# Side-chain changes in an antibody Fv modelled against a Paenibacillus KTSC domain-containing protein

Target sequence: MKPNMLFIGSKQIDYVQYDEASGQLYIHYATGRTDAYCSVSPHWYERLLHSENRYDDVVQLTVRSRSESSDQRAVSVDRGSRSN

Starting Fv: VH: QVQLTESGPGLVAPSQSLSITCTVSGFSLTNAIVHWVRQPPGKGLEWLVVILLEDLTAYNSALKSRLSISKDNSKSQVFLKMNSLQTDDTAMYYCARLGLYYYWGQGTTLTVSS VL: DIELTQSPATLSVTPGDSVSLSCRASQSVGKLLHWYQQKSHESPRLLIKYADYSISGIPSRFSGSGSGTDFTLSINSVETEDFGMYFCQQIYSTPFTFGGGTKLEIK

Here is the predicted structure of the unmutated complex.
């Protein structure tokens, strides 16, 4: 069973949390901000689990998601922030 | 200020079940990560379980068959349950909130003895 | 499970000495390793995140270094309040195991 969370270990990104049922990846930043990314495959998450540089892999996901599809667009979830 | 406080039964007989409560204040459990860690007397630390957003969990696989974790966001409480207690489950049990800063409770002692 | 081996088991020093504590992982954990201090009858206290990231409120005499399998906690000019146990923890993969600890004691 794959773990539902992985620490990233950078000053910018603390950890990620993956929900395999929904295909959503939550990115928890050191600032307390959380972004959600949809359509993240179990295969990609499995490779992240064993990655020696999890930060680069997560950053590449965020960049690719913004350039390819609105279905993969980041949604910021922030504590105490008002949403529009 | 952030505070976590563990409470539990103190003394339990072997083969019984345990429920320990972590009561938190100074932050919302909804988006928080809470870990449970135990420490047998005079020994090192053993990681048990974590509860995450949307009640996702990860367990120490050696203990997974006997452990469960849950929370009640409205009561600001996290619950650790453990079945089939043995004497080597005797330990100090801590809950801890992770994040930018790590906050630990003071711990609660569980003794498993006949 | 990833094993963490801390050495030495006990380190006897005089206040003012500078010391290094070692933590070796059985496989690479990248920089995903934390250091804790635990004084007698107290909860653990996080000193260093992610091998070398400083924590607000922790004295600057504490520093960390290393990656992969070999990690070091350094204490520059030990003070009397620093005596106690020190643990490393890997947070690379579950279970997030701890080392056996190093006891820092007065000589």
């Amino acid at each position: 069973m794959k773990p539902n969370m992985l620490f990233i270990g950078s000053k910018q990104i603390d950890y990620v949390q993956y929900d395999e049922a929904s295909g959503q990846l939550y990115i928890h930043y050191a600032t307390g901000r959380t972004d959600a990314y949809c359509s993240v495959s179990p295969h990609w998450y499995e490779r992240l689990l064993h990655s020696e540089n999890r930060y680069d892999d997560v950053v590449q996901l965020t960049v690719r998601s913004r350039s390819e599809s609105s279905d993969q667009r980041a949604v910021s979830v922030d504590r105490g922030s008002r949403s529009n | 200020q952030v505070q976590l406080t563990e409470s539990g039964p103190g003394l339990v007989a072997p083969s019984q079940s345990l429920s320990i409560t972590c009561t938190v204040s100074g932050f919302s459990l909804t988006n928080a990560i809470v870990h449970w860690v135990r420490q047998p007397p005079g020994k090192g630390l053993e990681w048990l379980v974590v509860i995450l957003l949307e009640d996702l969990t990860a367990y120490n696989s050696a203990l997974k068959s006997r452990l469960s974790i849950s929370k009640d966001n409205s009561k600001s409480q996290v619950f650790l349950k453990m079945n089939s207690l043995q004497t080597d489950d005797t330990a100090m049990y801590y809950c801890a909130r992770l994040g930018l800063y790590y906050y630990w409770g003071q711990g609660t002692t569980l003794t498993v003895s006949s | 499970d990833i094993e963490l081996t801390q050495s030495p088991a006990t380190l006897s020093v005089t206040p003012g000495d500078s010391v290094s504590l070692s933590c070796r992982a059985s496989q690479s954990v990248g920089k995903l390793l934390h250091w804790y201090q635990q004084k007698s009858h107290e909860s653990p206290r996080l000193l260093i995140k992610y091998a070398d990231y400083s924590i607000s409120g922790i004295p600057s005499r504490f520093s960390g270094s290393g990656s992969g399998t070999d990690f070091t906690l350094s204490i520059n000019s030990v003070e009397t309040e620093d005596f106690g146990m020190y643990f490393c923890q890997q947070i690379y993969s579950t279970p997030f195991t701890f080392g056996g600890g190093t006891k820092l004691e007065i000589k």

The target is a KTSC domain-containing protein from Paenibacillus, possibly a single domain of it. Residues labelled heavy or light belong to the antibody, and all others to the target. Numbering is sequential along each chain and follows no antibody scheme.

In the starting model, heavy-chain loops meet the strand residues Met5, Phe7, Tyr15, Gln17 and His28. The light chain also reaches Phe7, along with the loop from Ile8 to Lys11 and the helical Arg54. All structures and effects on binding described here come from computation, not experiment. Each mutant is compared with the reference, the best design up to that point.

## Light isoleucine 91 to leucine

This change in CDR-L3 is predicted to stabilize the complex. Both isomers pack against Phe7, but leucine branches farther from the backbone and may fit the ring better. Light Phe96 also reaches Met5, and light Tyr53 gains a hydrogen bond to the Gly9 backbone. The mutant becomes the reference.

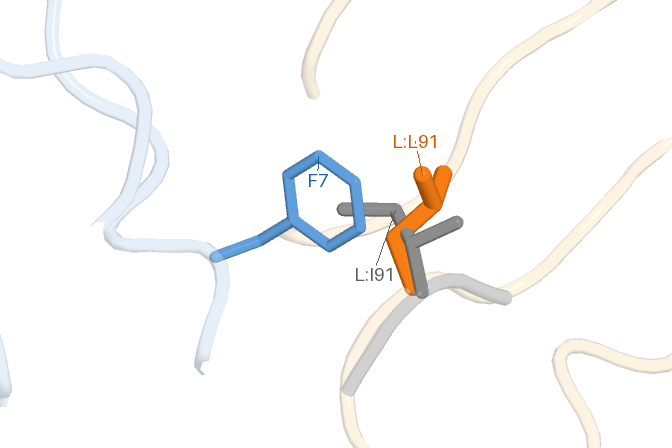
Light isoleucine 91 to leucine beside Phe7, with the old side chain gray, the new one orange and the target blue. Only one of the repeated predictions is pictured each time, with dashes for its possible hydrogen bonds; the discussion ignores those that don't recur across predictions.

## Light tyrosine 50 to glutamine and light tyrosine 92 to isoleucine

Computed binding goes down sharply, and the pair is discarded. In the reference, light Tyr50 lies against Gly9 and hydrogen-bonds to Asp14, while light Tyr92 rests on Arg54. The mutant cannot be placed reliably on the target, and the cost of losing either ring alone is unclear.

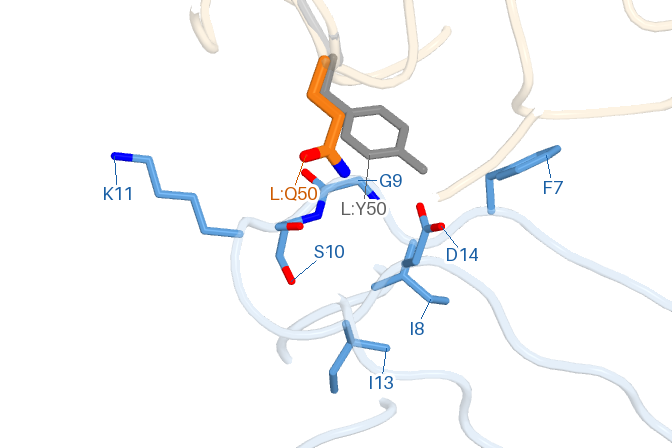
Light tyrosine 50 to glutamine, overlaid on the reference pose near Gly9 and Asp14.

## Light tyrosine 53 to threonine and light leucine 91 to isoleucine

The result is a large predicted loss, with no dependable binding geometry. Light Tyr53 in CDR-L2 covers Ser10 and Lys11 and bonds to the Gly9 backbone, a reach threonine probably lacks. Since isoleucine at light 91 allows a complex in the starting design, the missing tyrosine is the likelier cause. Neither change is kept.

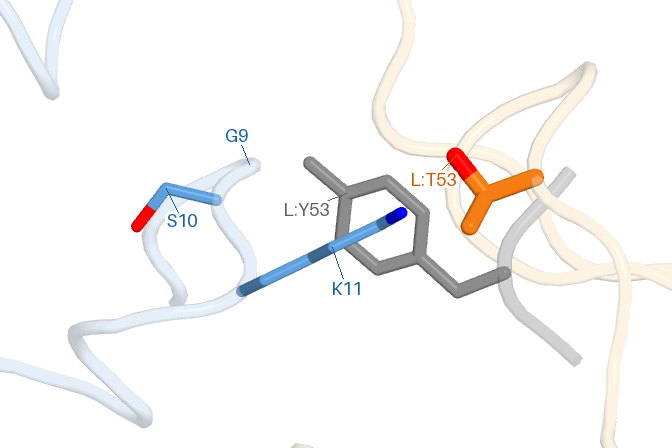
Light tyrosine 53 to threonine beside Gly9, Ser10 and Lys11.

## Heavy leucine 52 to phenylalanine and heavy leucine 56 to asparagine

These CDR-H2 changes are predicted to be very damaging and are dropped. Heavy Leu52 sits against Met5 and Gln17, whereas heavy Leu56 only grazes Asn4, Gln17 and Tyr18. A bulky ring might crowd the closer contact, but the mutant yields no trustworthy pose in which to check this.

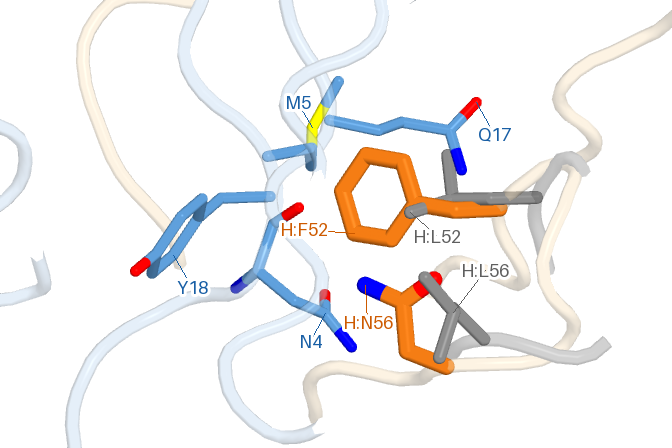
Heavy leucine 52 to phenylalanine and leucine 56 to asparagine, overlaid on the reference pose near Asn4, Met5 and Gln17.

## Heavy threonine 30 to alanine and heavy isoleucine 33 to leucine

Together, these CDR-H1 changes are expected to help. Heavy position 30 gives up only a glancing contact with Arg79. Heavy Leu33 extends the isoleucine's packing on Tyr15 to Met5 and Phe7, plausibly burying more nonpolar surface. The pose also shifts, costing backbone hydrogen bonds to Gln17 and Asn4 while adding one to Tyr15, so the source of the gain is uncertain. Both changes enter the reference.

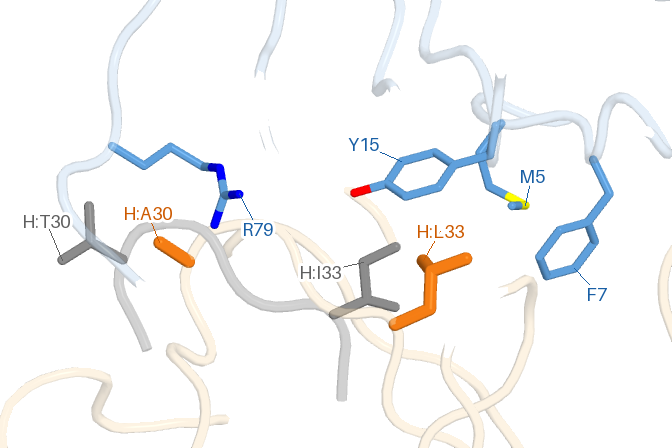
Heavy isoleucine 33 to leucine and threonine 30 to alanine, with Met5, Phe7, Tyr15 and Arg79.

## Light leucine 91 to valine

Valine is predicted to destabilize the complex severely, leaving no convincing pose. It is shorter than leucine and branches next to the backbone, so it may leave a gap against Phe7. Leucine stays.

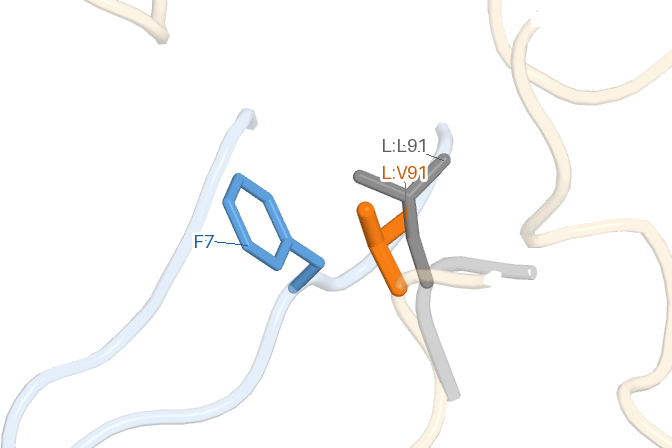
Light leucine 91 to valine beside Phe7.

## Heavy alanine 58 to aspartate

Here computed binding goes up substantially. The alanine in CDR-H2 makes no lasting contact, but aspartate packs against Pro3 and Asn4 and hydrogen-bonds to the Asn4 side chain and to the backbone of Asn4 and Met5. A short carboxylate is well suited to accepting bonds from exposed amide groups. The backbone bonds from heavy Leu53 to Gln17 and heavy Thr57 to Asn4 also return, although heavy Leu33 leaves Phe7. This mutant is the new reference.

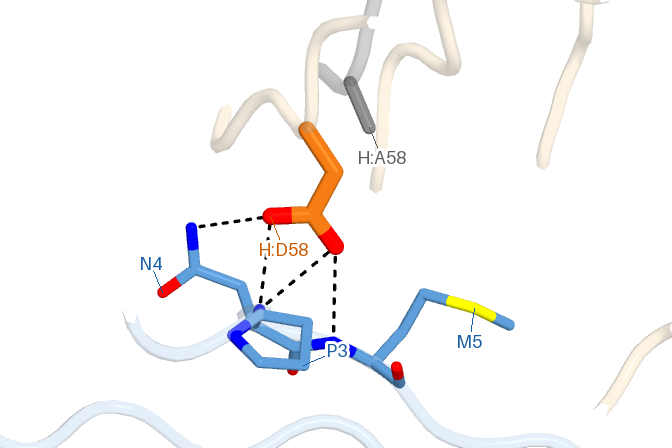
Heavy alanine 58 to aspartate beside Pro3, Asn4 and Met5.

## Heavy leucine 53 to arginine

This change is expected to hurt badly and is not retained. Heavy Leu53 bonds to Gln17 through its backbone, which arginine could in principle do too, yet no reliable complex emerges. A long, charged side chain may be hard to accommodate here, though the contacts do not settle the matter.

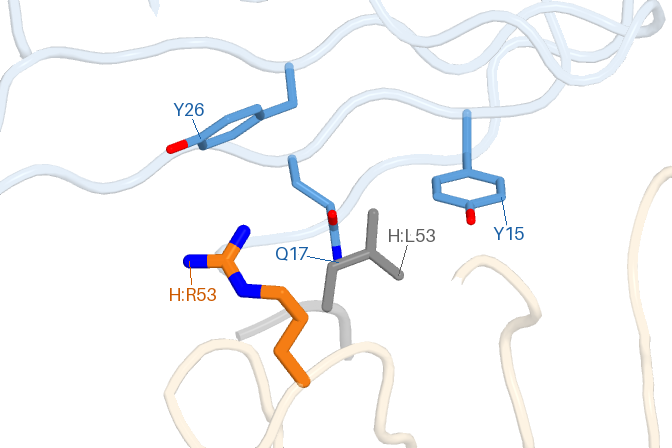
Heavy leucine 53 to arginine near Tyr15, Gln17 and Tyr26.

## Heavy aspartate 58 to phenylalanine and heavy leucine 98 to glycine

A large predicted loss rules out this pair. Heavy Phe58 packs along Pro3, Asn4 and Met5 but cannot make the aspartate's hydrogen bonds. Glycine in CDR-H3 removes faint contacts with Phe7 and Asp14 and may loosen the loop. The pose shifts, parting heavy Leu33 from Met5 and heavy His35 from Phe7. The lost hydrogen bonds are a plausible cause, but either change could contribute.

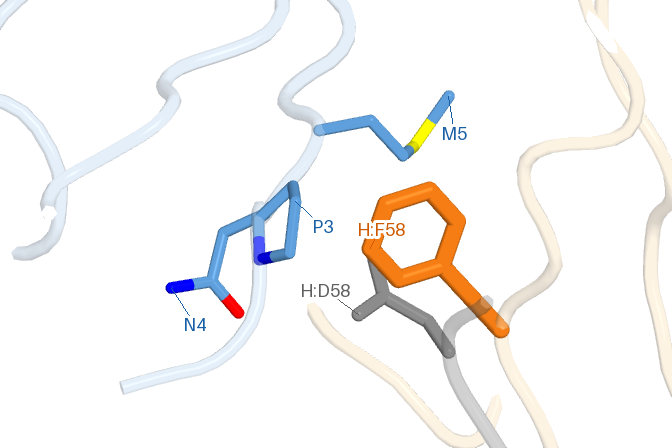
Heavy aspartate 58 to phenylalanine beside Pro3, Asn4 and Met5.

## Light leucine 91 to methionine

Methionine is predicted to destabilize the complex, so leucine again remains. The new side chain still meets Phe7, but heavy His35 loses that ring as heavy Leu33 gains it, and heavy Tyr101 loses its bond to the Ala30 backbone. With the isoleucine and valine results, this suggests that shape matters here as well as hydrophobicity.

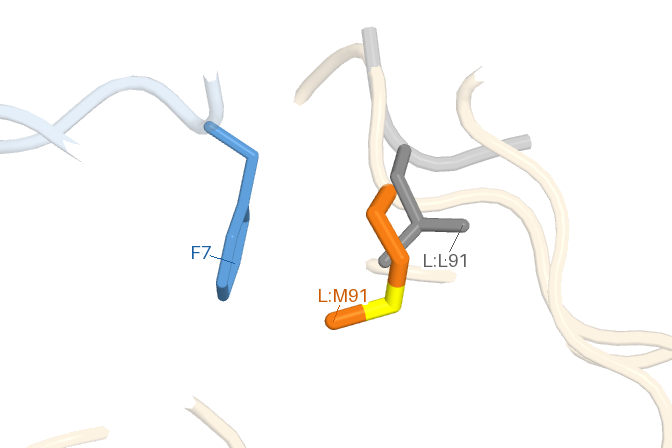
Light leucine 91 to methionine beside Phe7.

## Heavy asparagine 31 to threonine

This change is predicted to be tolerated, with essentially no effect. Threonine keeps the packing on Arg79 but loses the hydrogen bond to its backbone, while heavy Leu53 gains packing on Gln17. The bond near the target's C-terminus thus seems to contribute little. The reference keeps asparagine.

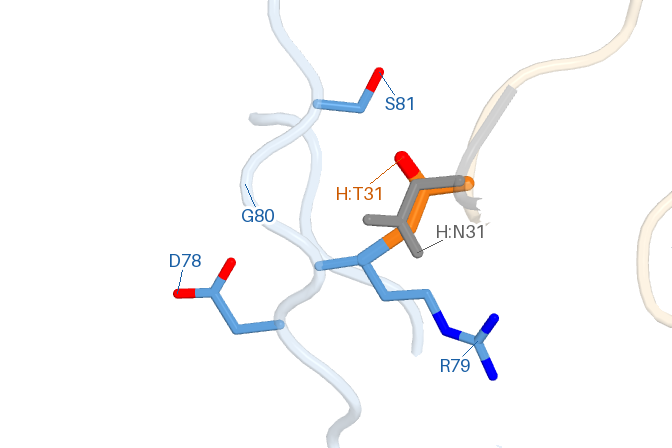
Heavy asparagine 31 to threonine beside Asp78, Arg79, Gly80 and Ser81.

## Heavy tyrosine 101 to leucine and light leucine 32 to arginine

Computed binding goes down steeply. Leucine in CDR-H3 cannot replace the tyrosine's hydrogen bond to the Ala30 backbone. In CDR-L1, light Arg32 reaches Phe7 and bonds to the Ile8 backbone, but it brings a positive charge close to Arg54, where leucine simply packs. Repulsion and the lost bond may both count, and neither change is adopted.

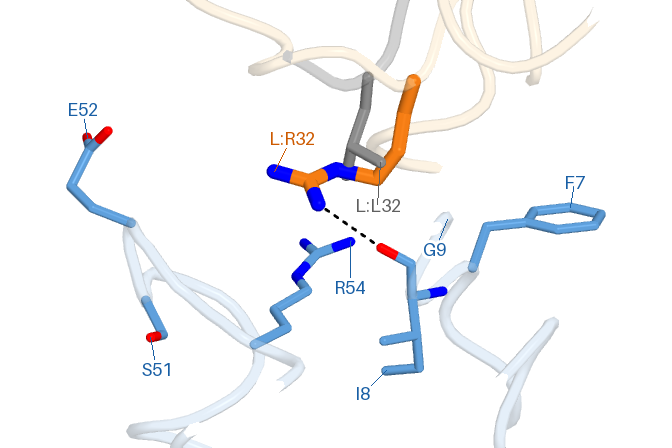
Light leucine 32 to arginine near Phe7, Ile8 and Arg54.

## Heavy leucine 53 to glycine

Glycine is predicted to be strongly damaging and is rejected. The backbone bond to Gln17 disappears, the pose shifts, and contacts with Arg79 and between heavy His35 and Phe7 are lost. As arginine also fares poorly, a medium-sized nonpolar side chain may help hold CDR-H2 in position.

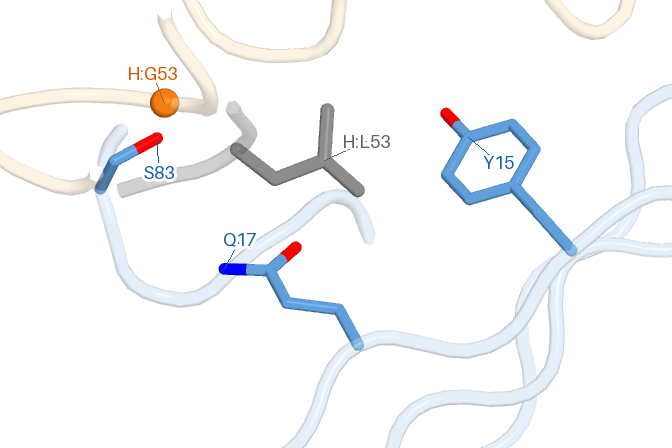
Heavy leucine 53 to glycine near Tyr15, Gln17 and Ser83.

## Heavy leucine 52 to isoleucine and heavy aspartate 58 to asparagine

Although both changes are conservative, they bring a large predicted loss. Heavy Ile52 keeps Met5 and Gln17 but no longer touches Asn4. Heavy Asn58 still hydrogen-bonds to Asn4 but not to the Met5 backbone, perhaps because one acceptor oxygen is replaced by a donor. The bond from heavy Leu53 to Gln17 also goes. The two effects cannot be separated, and the reference stands.

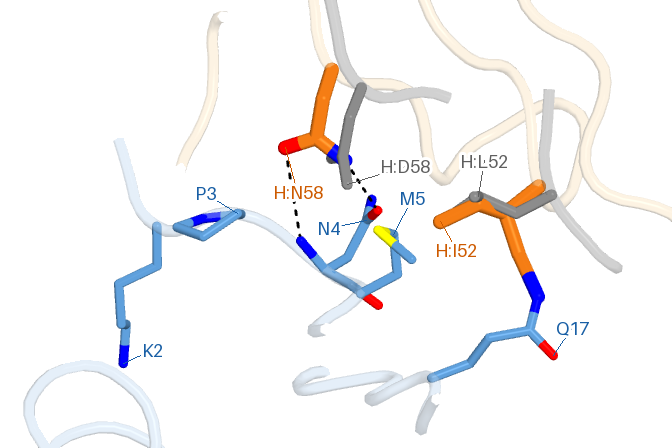
Heavy aspartate 58 to asparagine and leucine 52 to isoleucine, with Pro3, Asn4, Met5 and Gln17.

## Heavy glutamate 54 to phenylalanine and heavy tyrosine 101 to arginine

This pair is predicted to be advantageous. The glutamate has no stable partner, whereas heavy Phe54 packs against the ring of Tyr26. Heavy Arg101 keeps the bond to the Ala30 backbone and adds one to that of Thr31, as suits a side chain with several donors facing loop carbonyls. Heavy Asn31 exchanges Arg79 for hydrogen bonds to Thr34 and the Gly32 backbone. Either change may drive the gain, and both join the reference.

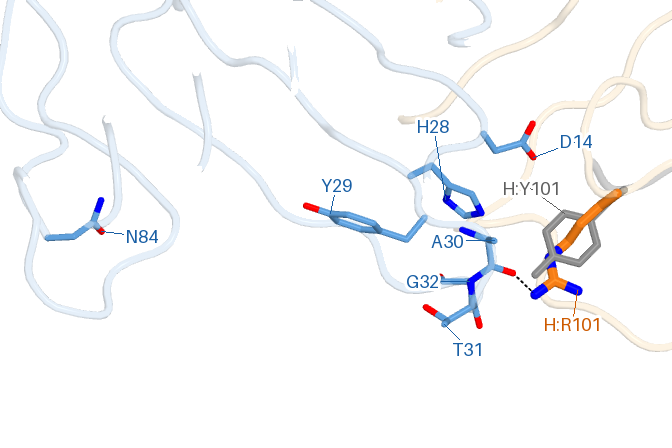
Heavy tyrosine 101 to arginine near Ala30, Thr31 and Gly32.

## Heavy leucine 100 to phenylalanine and light phenylalanine 96 to glutamine

These changes are expected to hurt. Heavy Phe100 retains the leucine's packing on Ser10, Lys11 and Asp14 and its backbone bond to Asp14, but loses Ala30. Light Gln96 stays on Phe7 but loses Met5, putting a polar group beside a nonpolar patch. Reduced packing at either site could explain the result, and the pair is set aside.

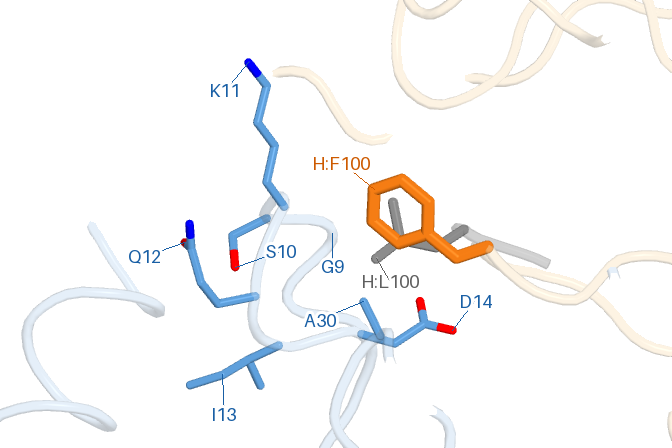
Heavy leucine 100 to phenylalanine near Ser10, Lys11, Asp14 and Ala30.

## Heavy phenylalanine 54 to valine and light tyrosine 50 to glutamine

Computed binding is about unchanged, and the reference is kept. Heavy Val54 only brushes Gln17, Asp19 and Tyr26, while light Gln50 preserves the packing on Gly9 and adds a bond to the Ser10 backbone. Either both changes matter little or they offset each other. The tolerance of glutamine suggests that the earlier loss involving it owes more to replacing light Tyr92, although the surrounding sequence now differs.

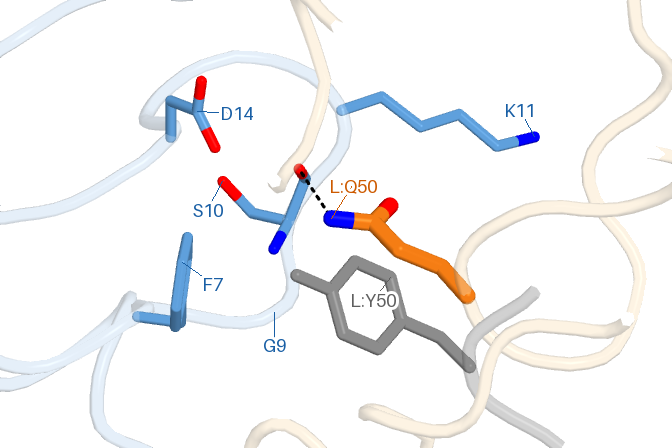
Light tyrosine 50 to glutamine near Gly9, Ser10 and Asp14.

## The resulting design

The best design carries light Leu91 and heavy Ala30, Leu33, Phe54, Asp58 and Arg101. Its interface is modelled with confidence, and its predicted binding is far better than that of the starting Fv.

Final Fv: VH: QVQLTESGPGLVAPSQSLSITCTVSGFSLANALVHWVRQPPGKGLEWLVVILLFDLTDYNSALKSRLSISKDNSKSQVFLKMNSLQTDDTAMYYCARLGLRYYWGQGTTLTVSS VL: DIELTQSPATLSVTPGDSVSLSCRASQSVGKLLHWYQQKSHESPRLLIKYADYSISGIPSRFSGSGSGTDFTLSINSVETEDFGMYFCQQLYSTPFTFGGGTKLEIK

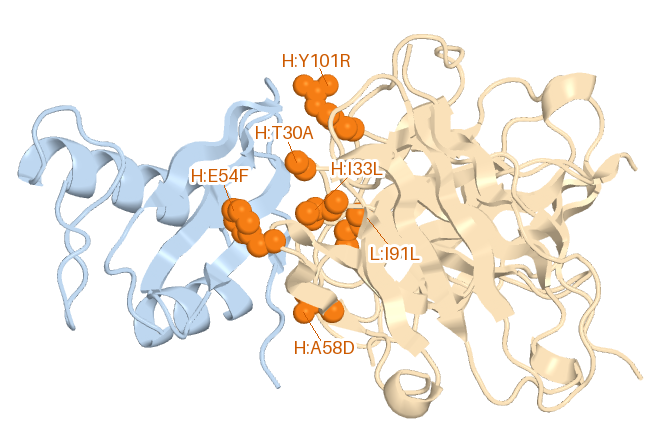
The whole final complex, with the target pale blue, the antibody pale orange and side chains that differ from the start as orange spheres.

## What the target asks of a binder

The predictions favor close nonpolar packing around Met5, Phe7 and Tyr15. Leucine is the best of the residues tried at light 91, and it is accompanied by heavy Leu33, His35 and Leu52 and light Leu32 and Phe96. Beside this patch, the Asn4 and Met5 backbone favors a short hydrogen-bond acceptor: aspartate at heavy 58 gives the largest predicted gain from a single change. Heavy Leu53 appears to secure the adjacent bond to Gln17.

On weaker evidence from paired changes, the models favor a hydrogen-bond donor such as arginine at heavy 101 for the Ala30 and Thr31 backbone, leucine at heavy 100, and tyrosines at light 53 and 92 against Lys11 and Arg54. Heavy 31, heavy 54 and light 50 seem more permissive.

The predictions argue against valine or methionine at light 91 and arginine or glycine at heavy 53. Less directly, they also disfavor replacing heavy Leu52 or Asp58, even with close relatives, and placing a positive charge at light 32 next to the target's Arg54.